The surface this nanobody covers is built from short helices, part of a sheet and the tail of the target chain. Leucine and methionine side chains give it a hydrophobic character, with glutamates, a tyrosine and basic residues alongside. The target is a DUF4154 domain-containing protein from Holophagaceae. Every structure and binding outcome here is a computational prediction, not a measurement.

Target sequence: MRFTRFALPCLLSVLPLAGGELPVEAQAKFIKILAISAGSPGRLACNDPAVMAQLAKMGFTHDPAAKVAWAANEGEVRSLKAPGRLIICGKLELLMAGGSAAIVDESGKPSIYLSMLNLSNTGVTLSDAVLKIAKRL

Starting nanobody (VHH): EVQLVESGGGLVQAGESLRLSCAASGSDSKFDLMGWYRQPPGKQREGVAAIMKDGRTIYAESVKGRFAISKANAKNTVYLQMNSLRPEDTAVYYCKVRANDRGYWGQGTQVTVSS

Predicted complex (target, then binder):
């Protein structure tokens, strides 16, 4: 009697990544750039274990009271909102929900978008280097 | 300087539609962004929809599928079609445009949705 054990099927995802999300390693690099620019080197509020693990490799520590936060979805944008807090996101539509900055993939290139309304509401000043390369909404 | 004139606000019942218009005057400028923001009673101003220079649109999740943003470049005008209105859509709606490094805001138009 011949039984062939079949290997686990490799499911091909036929759906593209939700347009404009970067891989987590690249996200962490740009989160670091924004956090340093915002005057919060080495600290942010981040409840996403995968993002925080990458940031930890770059010397960042989770701090629930930090002046910079990462929000993965609209619920987190709302719950992480605090006076003077810059909220970094991975999707453009989260800027409409109150996010301060979005780091997105545009045709294979990372782009930083700033909500000028939400950024001004934080009172946070970003470095000239970030302001020069960022796109504004 | 850019001046913005909003129109089309008003009082409607839940389930009805409104169309907001915002005409930008002050020239030949190509706008990097045209959009709509709203301020609900007792809350901070929030984004509703935006249309970028290249035609890409973004929407707040709460309005996605109900609201549609469009523009008429020849008229420097942005529109917001608001369908299936709900009482929580009640707000002052502000037009915003972005030219060069400057953002410009309209004076706002009231939208009130009664249940």
């Amino acid at each position: 009697m011949r039984f062939t054990r079949f290997a686990l099927p490799c499911l091909l995802s036929v759906l593209p990544l939700a347009g404009g999300e970067l891989p987590v390693e690249a996200q962490a690099k740009f989160i670091k750039i924004l956090a340093i620019s915002a005057g919060s080197p080495g600290r942010l509020a981040c409840n996403d274990p995968a993002v925080m693990a990458q940031l930890a490799k770059m010397g960042f520590t989770h701090d629930p009271a930090a002046k910079v936060a990462w929000a993965a979805n609209e619920g987190e944008v709302r719950s992480l909102k605090a006076p003077g807090r810059l909220i970094i996101c991975g999707k453009l539509e989260l800027l409409m929900a109150g996010g301060s900055a979005a780091i997105v993939d545009e045709s294979g290139k990372p782009s930083i978008y700033l909500s000028m309304l939400n950024l001004s509401n934080t009172g946070v000043t970003l470095s000239d280097a970030v302001l020069k390369i960022a796109k504004r909404l | 300087e850019v001046q913005l004139v909003e129109s089309g606000g008003g009082l409607v019942q839940a389930g009805e539609s409104l169309r907001l218009s915002c005409a930008a005057s002050g020239s030949d400028s190509k706008f990097d962004l045209m959009g709509w923001y709203r301020q609900p009673p007792g809350k901070q101003r929030e984004g509703v929809a935006a249309i970028m220079k290249d035609g890409r649109t973004i929407y707040a999740e709460s309005v996605k599928g109900r609201f549609a943003i469009s523009k008429a470049n020849a008229k420097n005008t942005v529109y917001l079609q608001m369908n299936s209105l709900r009482p929580e859509d009640t707000a002052v709606y502000y037009c915003k445009v972005r030219a060069n490094d400057r953002g410009y805001w309209g004076q706002g138009t009231q939208v009130t949705v009664s249940s």

Numbering runs sequentially along each chain and follows no antibody scheme. At the start, the binder holds the target's terminal L137 in two ways: L33 of CDR1 rests against it, and K96 of CDR3 hydrogen-bonds to its backbone. Binder R98 lies against target R136. In CDR2, I58 covers target L92 and M96, while R56 makes a salt bridge to target E106 and a hydrogen bond to Y113. The framework takes part too, with Y37 and R45 on target L117, a backbone hydrogen bond from G47 to target M96, and E61 near the like charge of target E74. Each trial edits the template, meaning the best design so far.

The first trial, M52L/R98T, seems to help predicted binding. In CDR2, M52 only grazes target L92, Y113 and L137, whereas the leucine settles against L137. In CDR3, threonine gives up the arginine's packing on target R136 and just brushes R136 and L137. Better hydrophobic fit and the removal of a positive charge beside R136 are both plausible reasons, but the trial cannot separate them. Both edits enter the template.

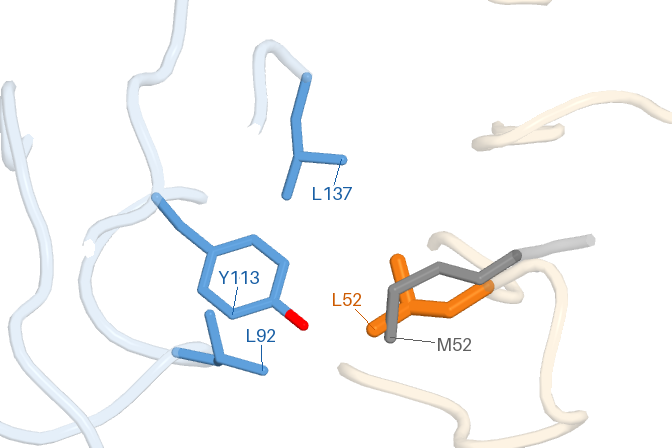
M52L beside target L92, Y113 and L137, with the old side chain gray, the new one orange and target residues blue. Dashes in these pictures mark polar contacts in a single prediction; the discussion ignores those that don't recur across predictions.

The A50F/K96V mutant should bind far less avidly than the template. Binder A50, in CDR2, lightly touches target M96, and binder K96 bonds to the backbone of target L137. The variant cannot be placed reliably on the target, so its contacts are unknown. Phenylalanine may crowd the interface, and a valine side chain cannot donate the lysine's hydrogen bond. Neither edit is kept.

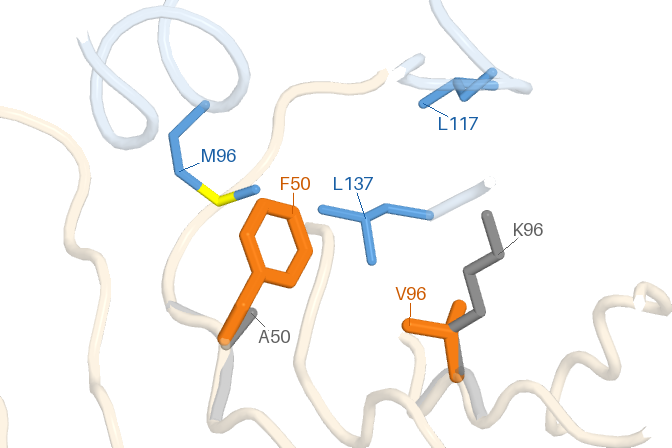
A50F/K96V laid onto the earlier design's pose, with target M96, L117 and L137.

In silico, the G103E variant's affinity improves over the template. This CDR3 glycine has no lasting contact, while the glutamate lies against M116 on a target helix, presumably using its methylene groups. Elsewhere, binder D101 gains a backbone hydrogen bond to target R136, and L52 eases off target L137. The benefit may come from giving CDR3 a broader footing. E103 is carried forward.

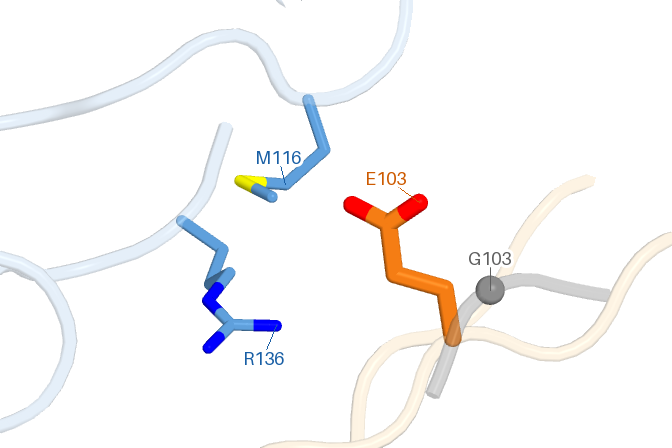
G103E with target M116 and R136.

In the models, R56L appears to compromise binding. Leucine preserves the arginine's packing against target A18 but can make neither the salt bridge to E106 nor the hydrogen bond to Y113. My reading is that a purely hydrophobic side chain is a poor neighbor for these polar groups. The template keeps R56.

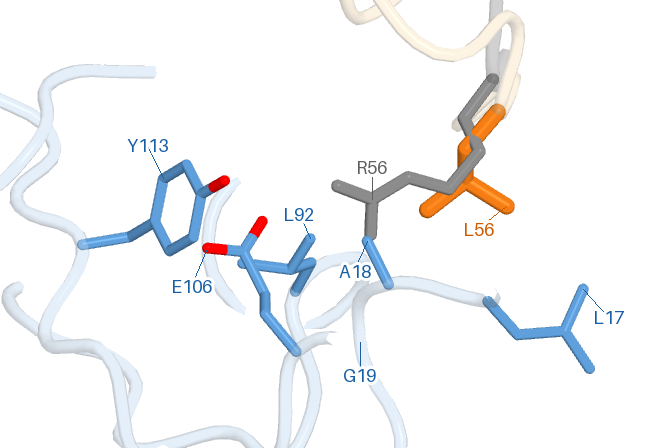
R56L among target A18, E106 and Y113.

For L33F/D101G, the computed verdict is a loss. Phenylalanine sits on target L137 as the leucine does, while glycine at 101 loses the backbone hydrogen bond to target R136 and finds no other stable contact. The ring may fit less well, or glycine may loosen CDR3. Either could be responsible, and both are dropped.

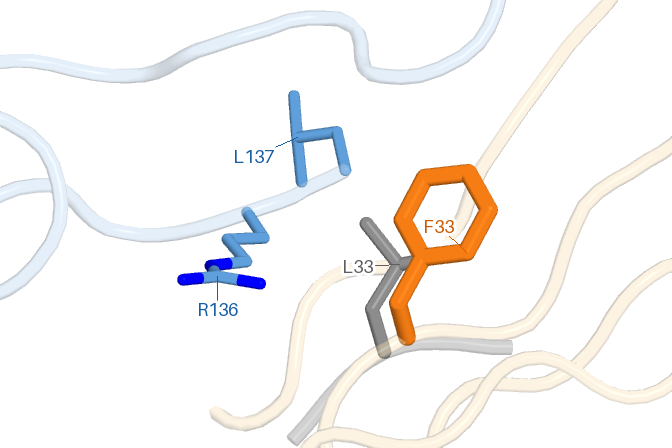
L33F beside target R136 and L137.

Once D101S is introduced, the binder is predicted to be neither tighter nor weaker. Serine makes the same backbone hydrogen bond to target R136 as aspartate, which suggests that the carboxylate adds little. The template is unchanged.

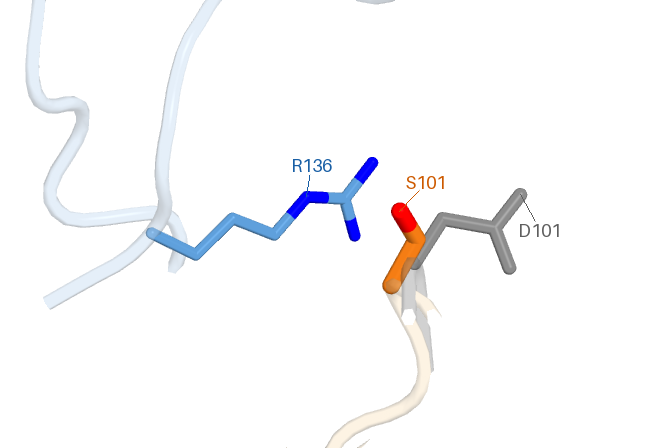
D101S next to target R136.

D101Y, at the same position, seems neutral for modelled binding. The tyrosine loses the backbone bond to target R136 and only skims K132 and A134. Evidently there is room for a ring here, and that bond is either dispensable or offset by the new light contacts. D101 stays.

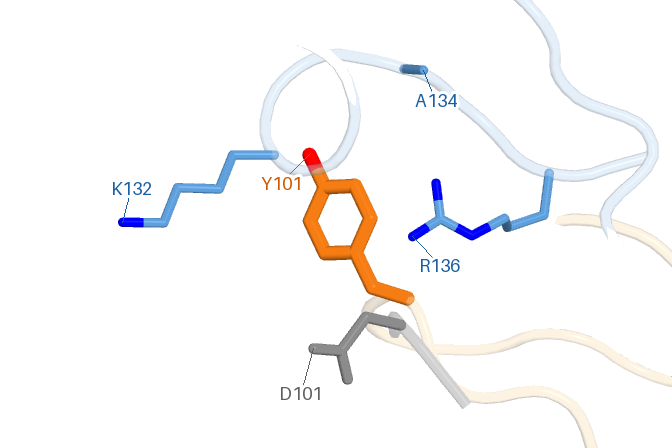
D101Y with target K132, A134 and R136.

The D54V mutant should bind about as well as the template. Neither side chain at this CDR2 position engages the target consistently. Nearby, binder R56 loses its salt bridge to target E106 at no apparent cost, so the bridge alone probably does not explain the R56L result. The edit is not adopted.

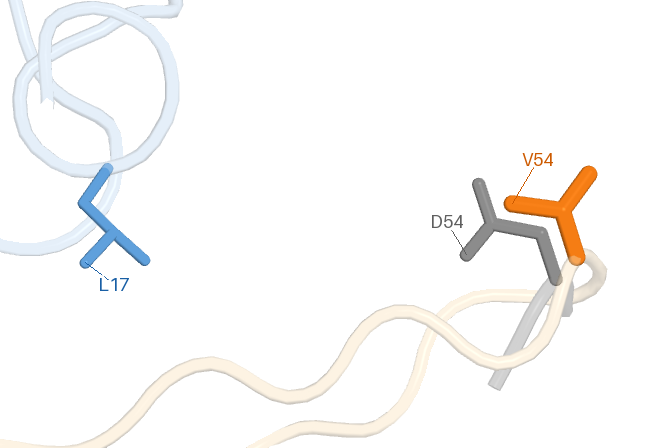
D54V with target L17.

The computed affinity of L52Y/R56T/Y59W falls far below the template's. Before these CDR2 edits, L52 brushes target L92 and Y113, R56 engages target A18, E106 and Y113, and Y59 grazes target E93 and M96. Afterwards there is no dependable binding geometry to inspect. Enlarging two side chains while shortening a third may spoil the fit of the loop, though no single edit can be blamed. All are discarded.

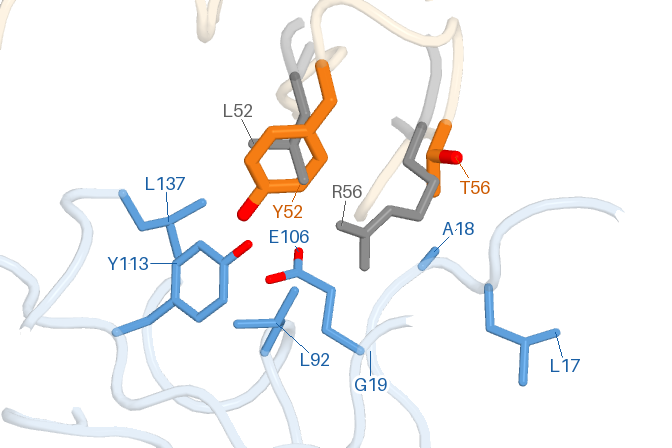
R56T and L52Y near target A18, L92, E106, Y113 and L137.

Going by the prediction, I58V appears to boost binding. Valine, shorter by one carbon, keeps the isoleucine's packing on the target helix at L92, E93 and M96 but no longer reaches L137. Meanwhile binder Y37 gains a hydrogen bond to the L137 backbone, and L52 comes to rest on target Y113. Trimming the side chain may let the target's tail seat better against the framework. V58 joins the template.

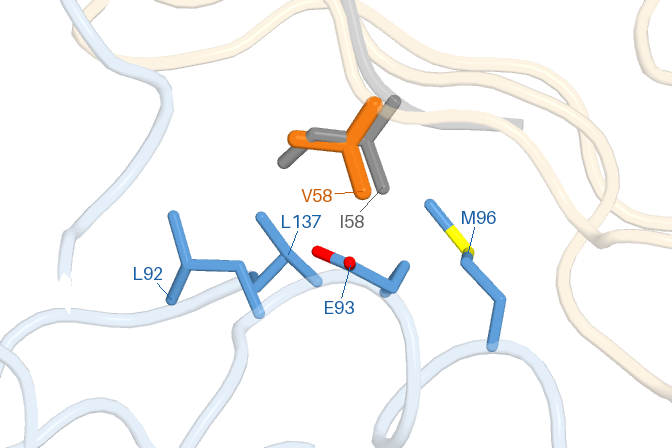
I58V against target L92, E93, M96 and L137.

On L33W, the predicted verdict is a heavy loss. Tryptophan still contacts target L137 and now reaches M96, while binder Y37 gains packing on target L117 and R56 a hydrogen bond to target Y113. However, Y37 loses its bond to the L137 backbone, and E103 leaves target M116. The bulky ring seems to shift the whole interface, at a cost the new contacts do not repay. L33 is retained.

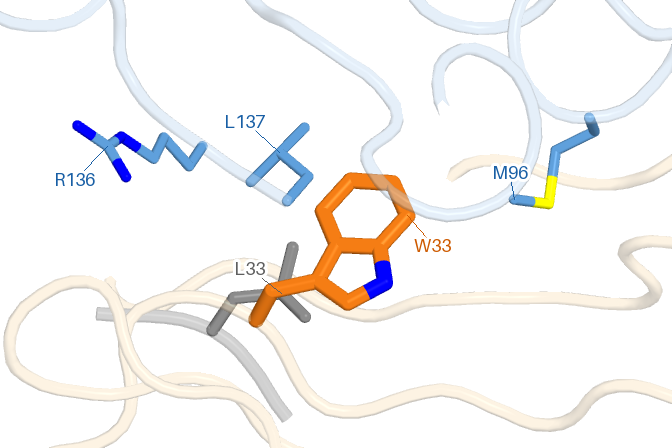
L33W with target M96, R136 and L137.

With S29L in place, expected binding becomes neither stronger nor weaker. This CDR1 position makes no persistent contact as serine or as leucine, so the extra hydrophobic surface apparently has nothing to cover. The template keeps its serine.

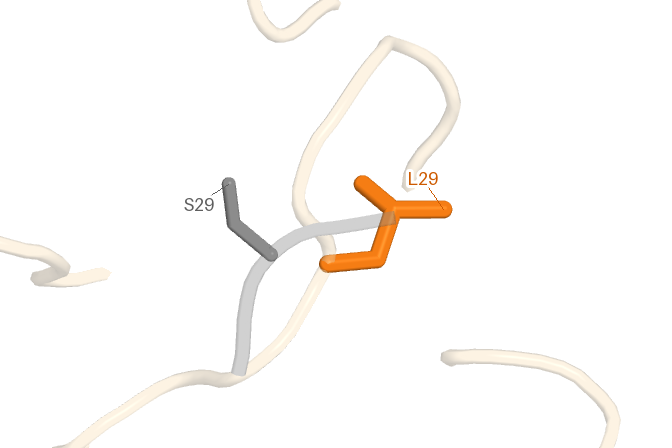
S29L, with no target residue close enough to be drawn.

R56K/T98V/D101H looks helpful to predicted binding. Lysine at 56 gives up the salt bridge to target E106 and has no regular partner. Valine at 98 lies against target R136, as the similarly shaped threonine does in the template. At 101, where aspartate by now only grazes R136, histidine makes a backbone hydrogen bond to that residue and also bonds to the backbone of target K132. This firmer CDR3 attachment is a tempting explanation, but none of the edits is tested alone. All three are carried forward.

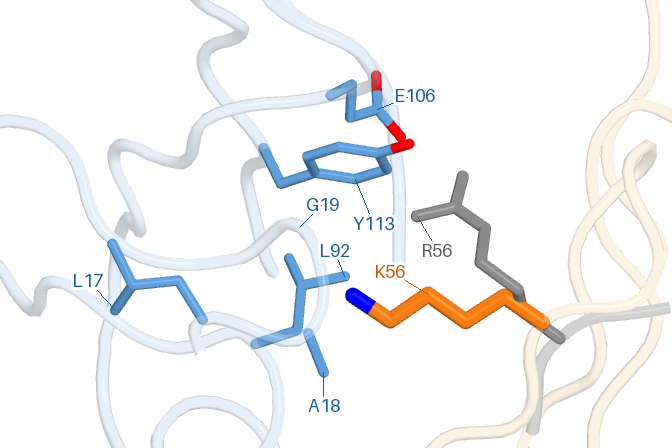
R56K near target A18, E106 and Y113.

The A50W/L52F/V98D mutant is expected to bind much less avidly than the template. The aromatics turn light contacts into full packing, W50 on target L95, M96 and L137, and F52 on L137. Aspartate at 98 nearly lets go of target R136 despite their opposite charges. Binder Y37 also loses its bond to the L137 backbone, and E103 its contact with target M116. The same pair disappears with L33W, which suggests that bulk around L137 pushes the binder out of position. The template stands.

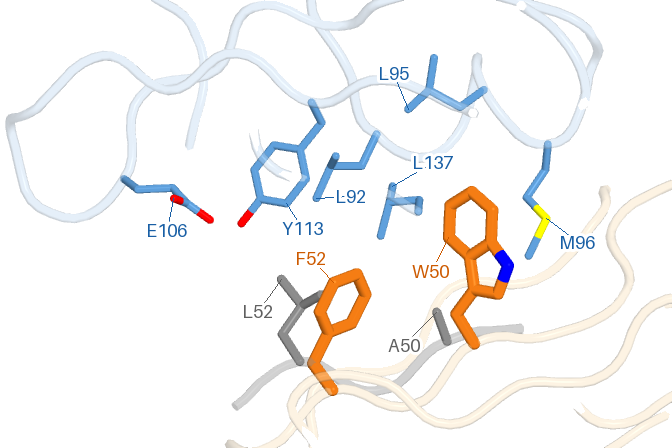
A50W and L52F with target L92, L95, M96, Y113 and L137.

Modelled affinity for L33I/L52V declines relative to the template. Isoleucine at 33 keeps target L137 and adds R136, while valine at 52 retains glancing contacts with target L92, Y113 and L137 and loses one with E106. These small changes do not explain the result, though β-branched side chains may fit less comfortably than leucine. Both leucines stay.

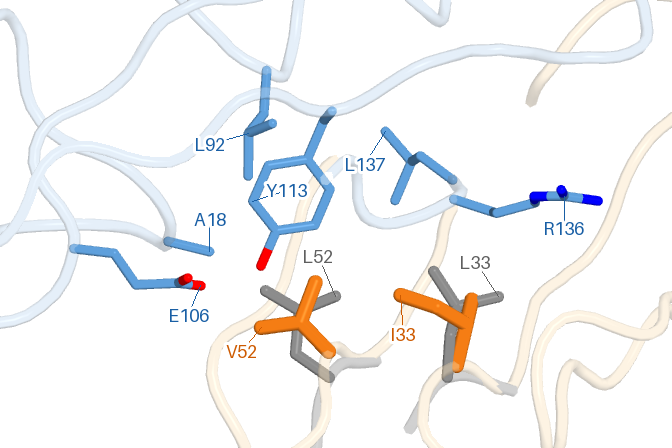
L52V and L33I with target L92, E106, Y113, R136 and L137.

By the calculation, L52M/K56S/V98Y appears to weaken binding. M52 now leans on target A18 and Y113, S56 reaches A18 where lysine has no partner, and Y98 takes over valine's contact with target R136. Binder G47 gains a backbone bond to target M96 and V58 reaches L137, but framework E61 comes close to target E93. Repulsion between those glutamates could offset the added packing, although the cause is uncertain. The edits are set aside.

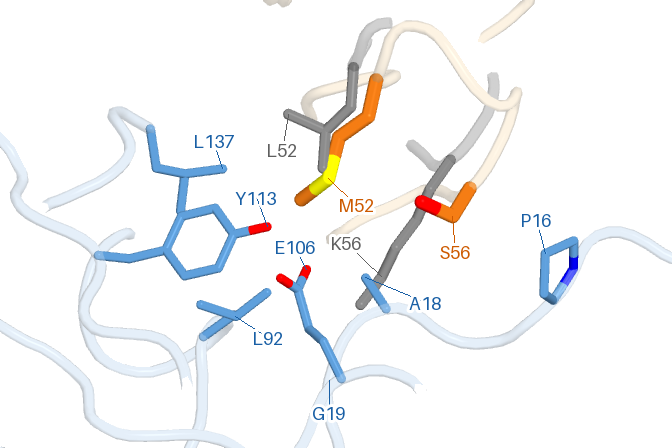
L52M and K56S near target A18, L92, E106 and Y113.

For V58S/Y59V/E103S, the models return a large loss, with no trustworthy placement of the binder. In the template, V58 covers target L92, E93 and M96, Y59 skims the same helix, and E103 rests on target M116. The serines offer much less nonpolar surface and may weaken two separate footholds at once, while the share of Y59V is unknown. Nothing is carried forward.

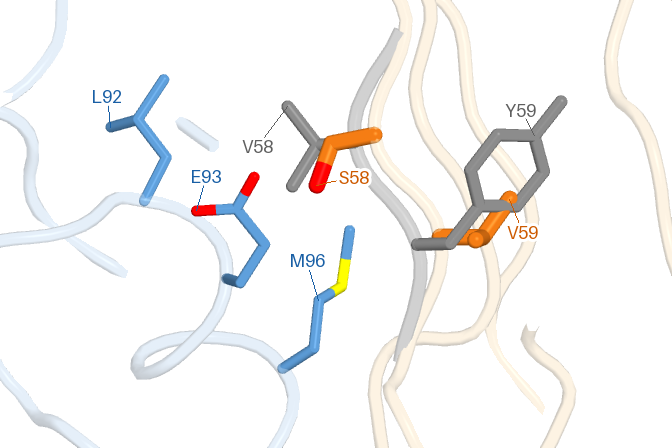
V58S and Y59V laid onto the earlier design's pose, with target L92, E93 and M96.

Once L52G/Y59R/E103R is introduced, the nanobody is predicted to be a far weaker binder. Its position on the target is too uncertain to assign contacts. Glycine removes a leucine that lightly touches target L92, E106, Y113 and L137. One arginine replaces the tyrosine beside target E93 and M96, and the other reverses the charge of the residue on M116, perhaps unfavorably given target R136. Any of these could contribute, and none is kept.

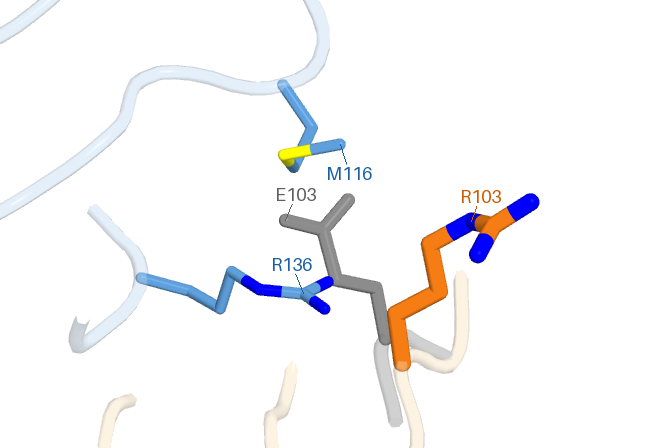
E103R laid onto the earlier design's pose, with target M116 and R136.

The best design overall is the template that emerges from R56K/T98V/D101H. Relative to the start it carries M52L/R56K/I58V/R98V/D101H/G103E, and it is predicted to bind far better, with a confidently modelled interface.

Final nanobody: EVQLVESGGGLVQAGESLRLSCAASGSDSKFDLMGWYRQPPGKQREGVAAILKDGKTVYAESVKGRFAISKANAKNTVYLQMNSLRPEDTAVYYCKVVANHREYWGQGTQVTVSS

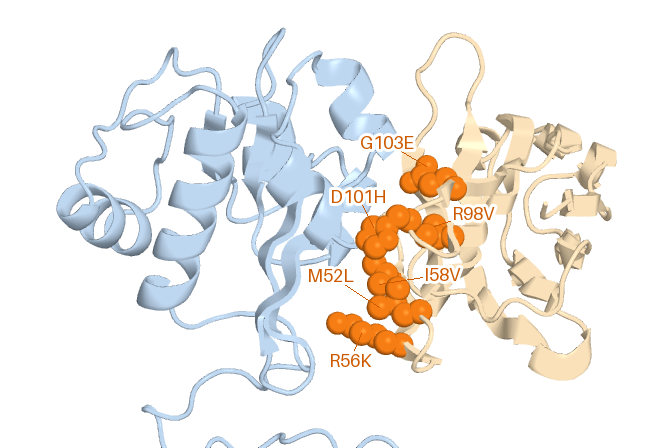
The final complex, with the target pale blue, the binder pale orange and the side chains that differ from the start as orange spheres.

The predictions favor a binder that holds the target's tail without crowding it. Binder L33 supplies a medium-sized aliphatic contact to target L137, while Y37 and K96 offer hydrogen bonds to its backbone. In CDR3, a compact, uncharged V98 lies on target R136, and H101 bonds with K132 and R136, although position 101 tolerates several side chains. Target L92, E93 and M96 are best served by a small hydrophobe at binder position 58, with valine ahead of isoleucine, and target M116 by glutamate at 103. Framework R45 on target L117 and a hydrogen bond from Q44 to target N121 complete the interface.

The better-ranked designs also keep alanine at binder position 50, leucine at 52 and a long basic residue at 56, where a salt bridge seems optional. Hydrophobic edits at 29 and 54 bring no predicted gain. The models disfavor leucine at 56, tryptophan at 33, and combinations that put aromatics at 50 or 52 or replace K96, V58 or E103. On this surface, extra packing tends not to pay when it displaces the binder's contacts with M116 and the backbone of L137.